# An antibody Fv against Na(+)-translocating NADH-quinone reductase subunit F

The target is Na(+)-translocating NADH-quinone reductase subunit F from the Terrabacteria group.

Target sequence: MKELTLVTKLGESHEVIIEKNMTIVKLAKKNKIQWGHACERGICAQCRTKVLEGAEFLNEVTKEEKLRLKKAERQDHYRLGCQIQVQEEGPVRLWHVPY

Starting Fv, numbered sequentially along each chain: VH: EVQLVESGGGLVQPGGSLRLSCAASGFTVDFSRVNWVRQAPGKGLEWVGEIIAGNDLSTTHYAESVKGRFTISRDDSKNSLYLQMNSLKTEDTAVYYCARADFSDGSDEWDDTGLDPWGQGTTVTVSS VL: DIVMTQTPLSLSVTPGQPASISCKSSQSLQDSKGNNYLNWVLQKPGQSPQRLIYEASNRDSGVPDRFSGSGSGTDFTLKISRVEAEDVGVYYCMQSYDDYTFGQGTKLEIK

All structures and outcomes here are computed predictions and may differ from what a binding experiment would show.

## The loops around target Lys63 to Lys70

The first candidate mutates heavy-chain tryptophan 110 to aspartate and light-chain serine 96 to threonine. Trp110 rests against target Lys66, and the Ser96 backbone hydrogen-bonds to target Lys70. Predicted binding is stronger, and this candidate becomes the parent for further mutations. Asp110 makes no lasting contact, Thr96 keeps the bond, and heavy-chain Phe103 now reaches target Lys66. Added negative charge may suit this lysine-rich surface, though neither mutation is isolated.

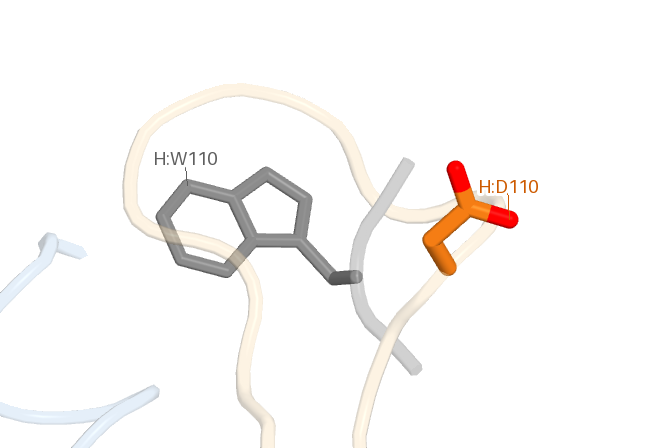
Heavy-chain tryptophan 110 to aspartate, old side chain gray and new orange, with no target residue (blue in other close-ups) near enough to draw. Throughout, dashed lines are the polar contacts of just the one model drawn; the description keeps to bonds found in a majority of the models.

Next, heavy-chain arginine 33 to asparagine accompanies light-chain tyrosine 100 to alanine. Arg33 lies against target Leu67 and hydrogen-bonds to its backbone, while Tyr100 bonds to target Lys70. The calculation strongly disfavors the pair. The Fv cannot be placed reliably, so the importance of those bonds remains an inference.

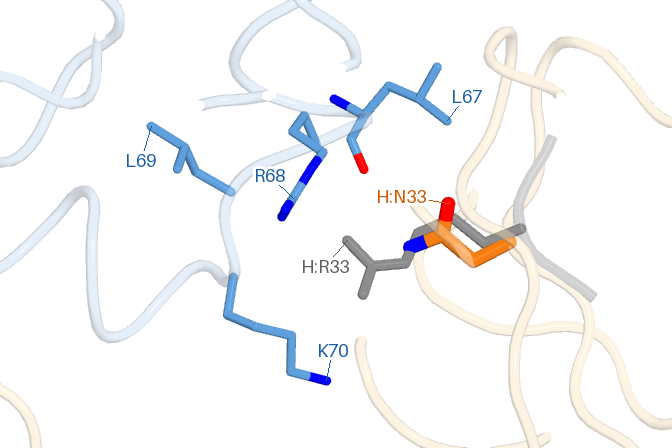
Heavy-chain arginine 33 to asparagine, overlaid on the parent's pose beside target Leu67 to Lys70.

Heavy-chain glycine 54 to tyrosine is combined with heavy-chain serine 104 to aspartate. Gly54 only grazes target Ile43 and Leu67, as Ser104 does target Lys66. Computed binding goes up, and both mutations enter the parent. Tyr54 covers target Lys63, Glu64 and Leu67 and hydrogen-bonds to Glu64, while Asp104 forms a salt bridge with target Lys66. Either the added packing or the charge pairing could be responsible.

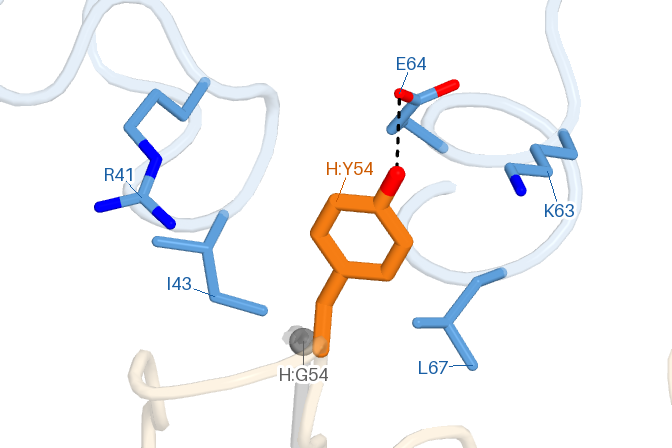
Heavy-chain glycine 54 to tyrosine, with target Lys63, Glu64 and Leu67.

Another candidate returns heavy-chain tyrosine 54 to glycine and light-chain threonine 96 to serine. Tyr54 sits on the target helix, and Thr96 bonds to target Lys70. The predicted loss is large. Ser96 preserves that backbone bond, whereas Gly54 gives up target Lys63 and Glu64, making the missing ring the likelier cause.

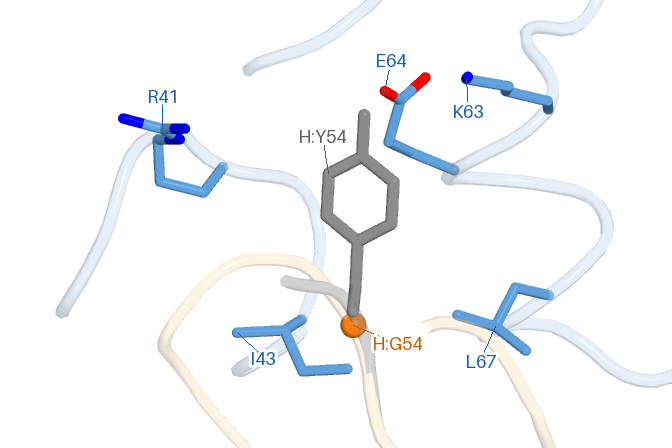
Heavy-chain tyrosine 54 to glycine, with target Ile43, Lys63, Glu64 and Leu67.

Heavy-chain serine 32 to tyrosine enlarges a residue that just brushes target Leu67. Predicted binding is much weaker. The ring adds no real contact, and the heavy chain loses packing against target Lys63, Lys66 and Arg68. Despite new hydrogen bonds elsewhere, the bulk appears to unsettle neighboring loops.

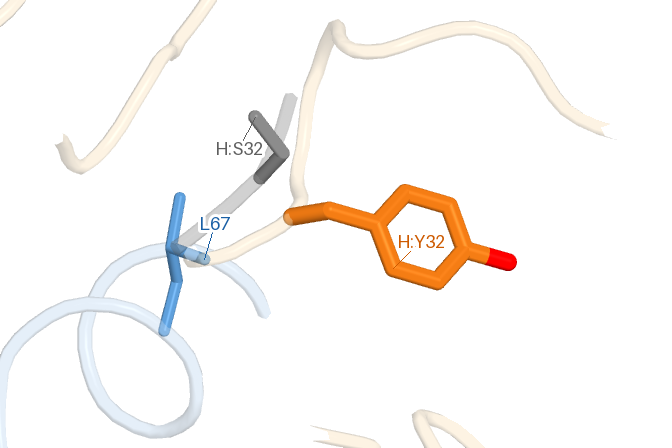
Heavy-chain serine 32 to tyrosine, near target Leu67.

Heavy-chain tyrosine 54 to phenylalanine comes with light-chain tyrosine 97 to glutamate. Tyr54 bonds to target Glu64, and Tyr97 leans on target Ala72. Computed binding goes down sharply. No dependable complex emerges, leaving open whether the missing hydroxyl or the new acid matters more.

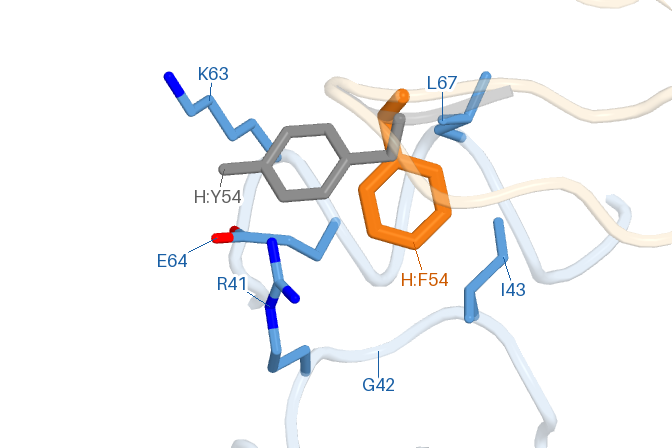
Heavy-chain tyrosine 54 to phenylalanine, overlaid on the parent's pose near target Lys63, Glu64 and Leu67.

## The surface from target Lys70 to Asp76

Light-chain aspartate 31 to tyrosine replaces a residue lying against target Gln75. The result is a large predicted loss. Tyr31 contacts target Ala72 and Asp76 instead, and light-chain Ser32 loses backbone-mediated bonds to target Gln75 and Asp76. New light-chain bonds nearby apparently fail to compensate.

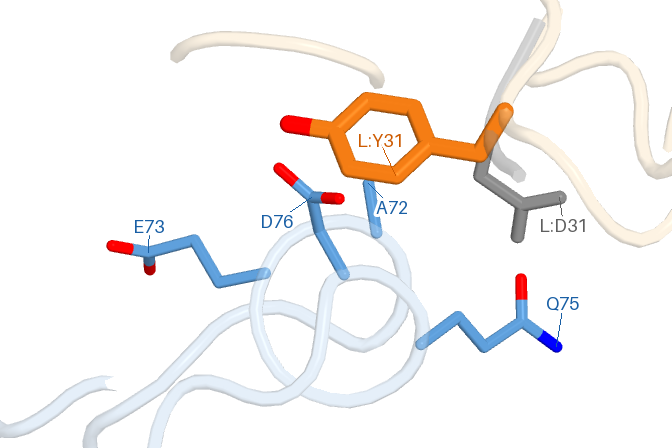
Light-chain aspartate 31 to tyrosine, with target Ala72, Gln75 and Asp76.

Light-chain serine 32 to tyrosine alters the residue that hydrogen-bonds to target Gln75 and Asp76. The calculation heavily disfavors it. Tyr32 rests on target Gln75 and His77 without those bonds, and heavy-chain Asp104 loses its salt bridge. A large ring probably cannot reproduce serine's close polar fit.

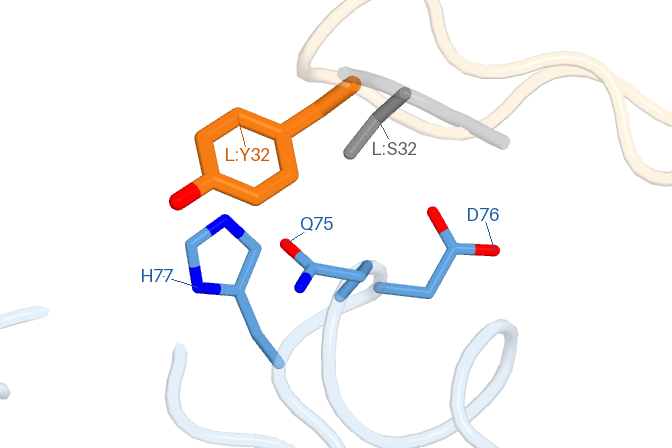
Light-chain serine 32 to tyrosine, with target Gln75, Asp76 and His77.

The next candidate carries heavy-chain serine 58 to leucine and heavy-chain aspartate 111 to glutamate. Ser58 hardly reaches target Ile43, while Asp111 contacts target Lys71 and pairs with target Arg74. Predicted binding is far weaker. Leu58 remains peripheral, Glu111 lacks the salt bridge, and heavy-chain Asp112 releases target Lys70. Since charge is conserved, the acid's length may matter, although Leu58 could contribute.

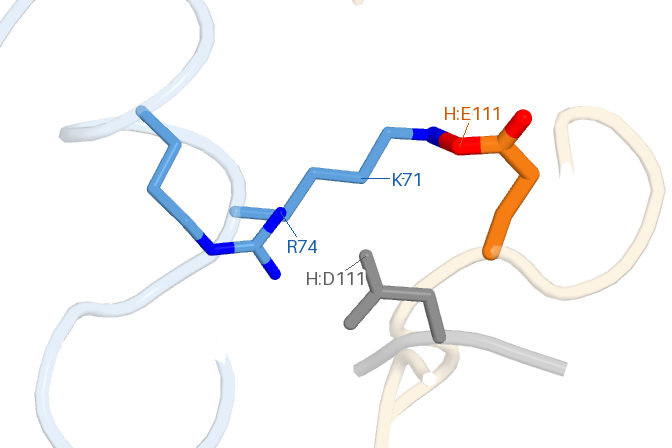
Heavy-chain aspartate 111 to glutamate, with target Lys71 and Arg74.

Heavy-chain aspartate 112 to glutamine is paired with light-chain lysine 33 to threonine. Asp112 forms a salt bridge with target Lys70 and bonds to the backbone of target Lys71; Lys33 lies along target Gln75. Computed binding goes down. Gln112 has no stable partner, Thr33 scarcely meets Gln75, and light-chain Thr96 loses its bond to Lys70. A looser hold on that lysine plausibly contributes.

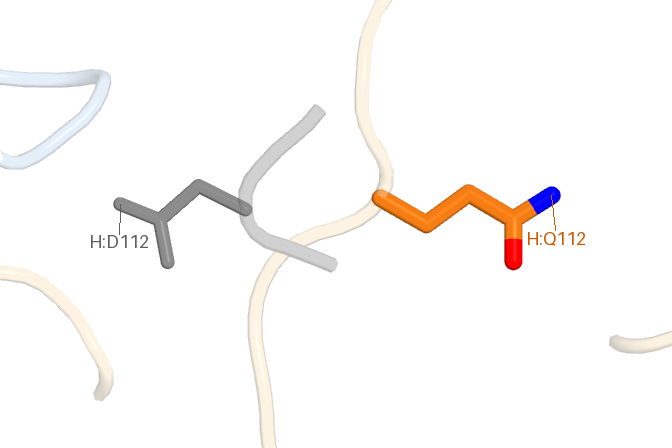
Heavy-chain aspartate 112 to glutamine, with no target residue near enough to draw.

## Heavy-chain CDR2 and the CDR3 loops

Heavy-chain tyrosine 54 to isoleucine joins heavy-chain threonine 59 to tyrosine. Tyr54 covers target Lys63, Glu64 and Leu67, and Thr59 touches target Ile43 and Arg68. Predicted binding is essentially unchanged, so the parent stays. Ile54 meets target Ile43, Glu64 and Leu67, and Tyr59 keeps threonine's partners. A salt bridge from heavy-chain Asp105 to target Lys63 replaces that from Asp104 to target Lys66. In this combination, packing at position 54 seems sufficient without a hydrogen bond.

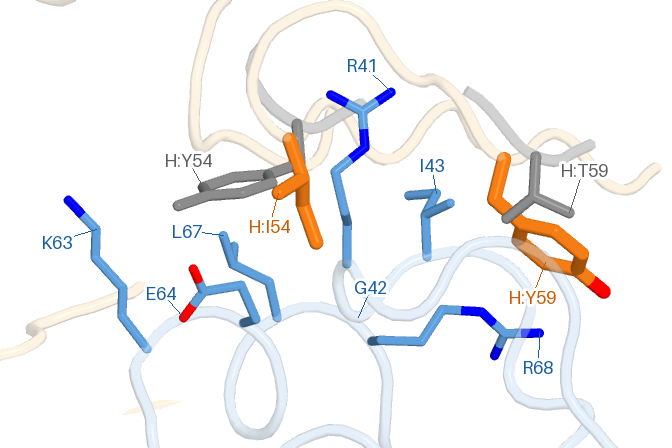
Heavy-chain tyrosine 54 to isoleucine and threonine 59 to tyrosine, with target Ile43, Glu64, Leu67 and Arg68.

Light-chain threonine 96 to proline changes a residue whose backbone bonds to target Lys70. A predicted loss follows. The bond survives, but heavy-chain Arg33, Tyr54 and Thr59 lose packing against target Leu67, Lys63 and Arg68, respectively. Proline's rigidity may shift how the Fv sits.

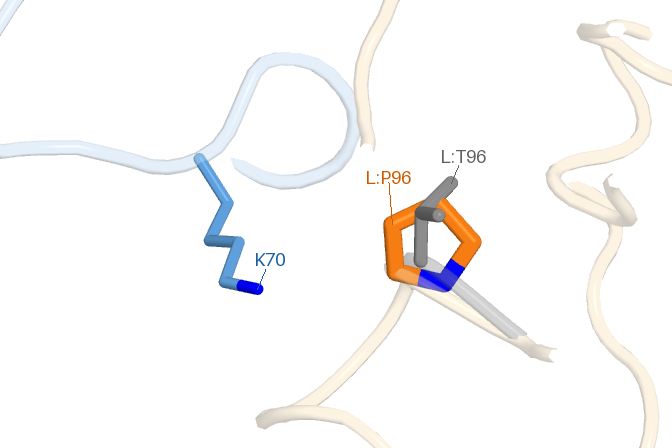
Light-chain threonine 96 to proline, beside target Lys70.

Heavy-chain serine 58 to methionine is tested with heavy-chain phenylalanine 103 to methionine. Ser58 skims target Ile43, and Phe103 presses against target Lys66 and Leu67. The candidate is disfavored by the calculation. Met58 gains nothing, Met103 only brushes Lys66, and heavy-chain Tyr54 shifts its hydrogen bonding to the backbone of target Arg41 and Gly42. A flexible chain may support the helix less well than a ring.

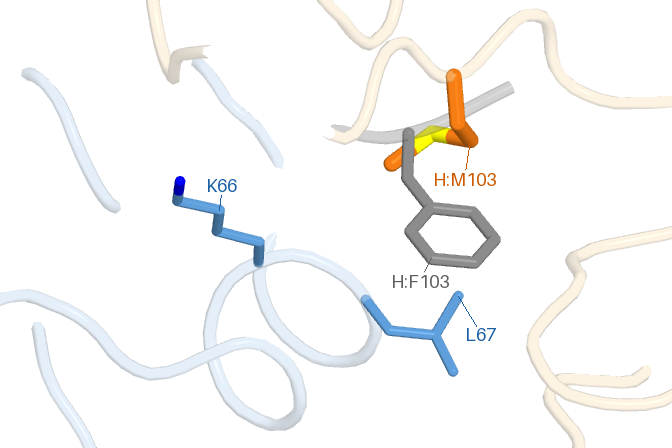
Heavy-chain phenylalanine 103 to methionine, with target Lys66 and Leu67.

Light-chain tyrosine 97 to lysine replaces a ring resting on target Ala72. This gives a predicted gain and a new parent. Lys97 keeps the contact, presumably through its aliphatic stem, and light-chain Tyr37 gains a hydrogen bond to the Ala72 backbone. The benefit may therefore be indirect.

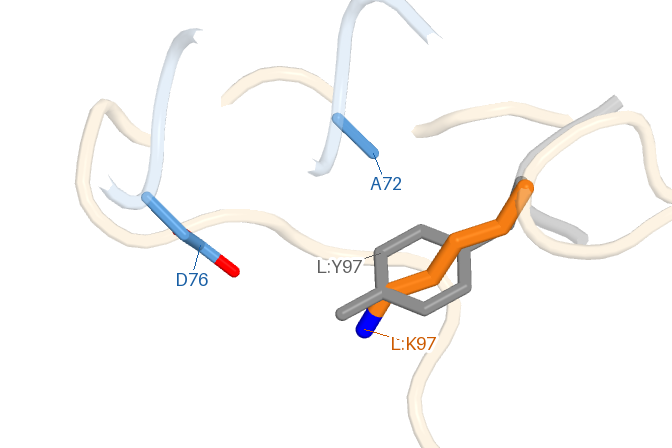
Light-chain tyrosine 97 to lysine, with target Ala72 and Asp76.

Heavy-chain alanine 53 to tryptophan accompanies light-chain tyrosine 100 to glutamate. Ala53 has marginal contact with target Leu67, and Tyr100 bonds to target Lys70. Computed binding goes down steeply. Glu100 forms a salt bridge with Lys70, but Trp53 adds no packing and heavy-chain Arg33 loses contacts with target Leu67 and Arg68. Crowding by tryptophan may outweigh the new charge pair.

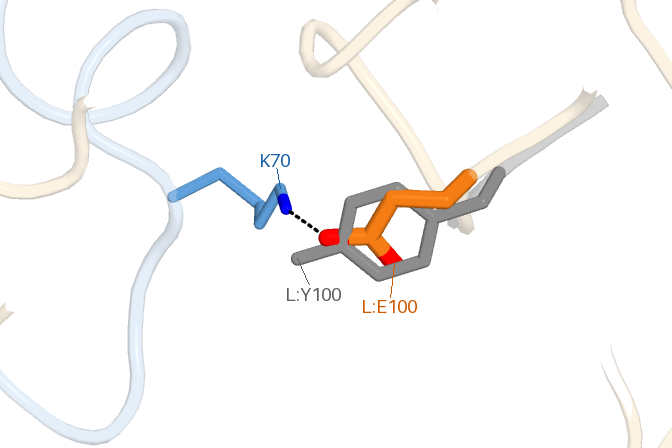
Light-chain tyrosine 100 to glutamate, beside target Lys70.

Heavy-chain serine 58 to tryptophan comes with heavy-chain aspartate 111 to arginine. Ser58 grazes target Ile43, and Asp111 engages target Lys71 and Arg74. Predicted binding is much weaker. Both new residues hardly meet the target, and heavy-chain Asp110 takes over the Arg74 salt bridge. Arginine probably fits poorly in both length and charge, though the bulk of Trp58 may also count.

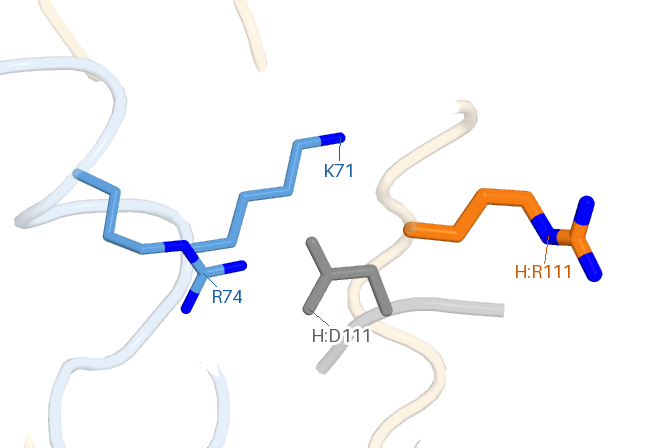
Heavy-chain aspartate 111 to arginine, with target Lys71 and Arg74.

## The interface as a whole

The best design overall is: VH: EVQLVESGGGLVQPGGSLRLSCAASGFTVDFSRVNWVRQAPGKGLEWVGEIIAYNDLSTTHYAESVKGRFTISRDDSKNSLYLQMNSLKTEDTAVYYCARADFDDGSDEDDDTGLDPWGQGTTVTVSS VL: DIVMTQTPLSLSVTPGQPASISCKSSQSLQDSKGNNYLNWVLQKPGQSPQRLIYEASNRDSGVPDRFSGSGSGTDFTLKISRVEAEDVGVYYCMQTKDDYTFGQGTKLEIK

It carries heavy-chain Tyr54, Asp104 and Asp110 with light-chain Thr96 and Lys97. Its predicted binding is far stronger than that of the starting Fv, and its interface is modelled with confidence.

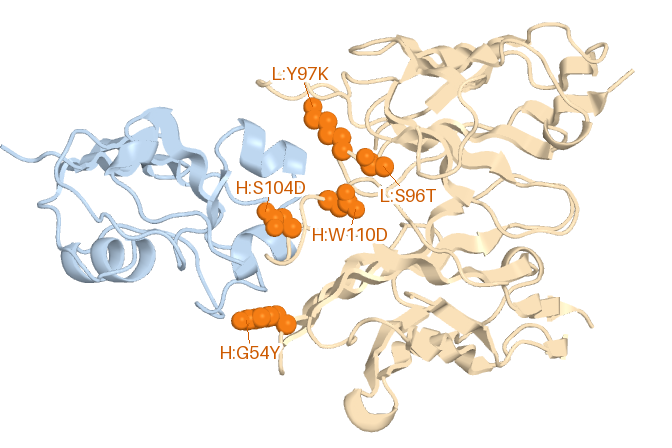
The final complex, target pale blue and binder pale orange, with side chains that differ from the start as orange spheres.

The predictions favor hydrophobic and aromatic cover around target Ile43 and Leu67, supplied by heavy-chain Phe31, Ile52, Tyr54, Leu57 and Phe103, with heavy-chain Arg33 bonding to the helix backbone. Isoleucine is tolerated at heavy-chain position 54 alongside Tyr59.

Around this patch, they favor acids facing the target's basic residues. Heavy-chain Asp56, Asp104, Asp111 and Asp112 pair with target Arg41, Lys66, Arg74 and Lys70, respectively, and light-chain Glu55 with target Lys71. The light chain adds hydrogen bonds through Ser32, Tyr37, Tyr100 and the Thr96 backbone, and lysine is preferred to tyrosine at its position 97.

The predictions argue against tyrosine at heavy-chain position 32 or light-chain positions 31 and 32, and against proline at light-chain position 96. With less certainty, because the mutations come in pairs, they also disfavor enlarging heavy-chain Ala53 or Ser58 and replacing heavy-chain Arg33, Phe103, Asp111 or Asp112, or light-chain Tyr100.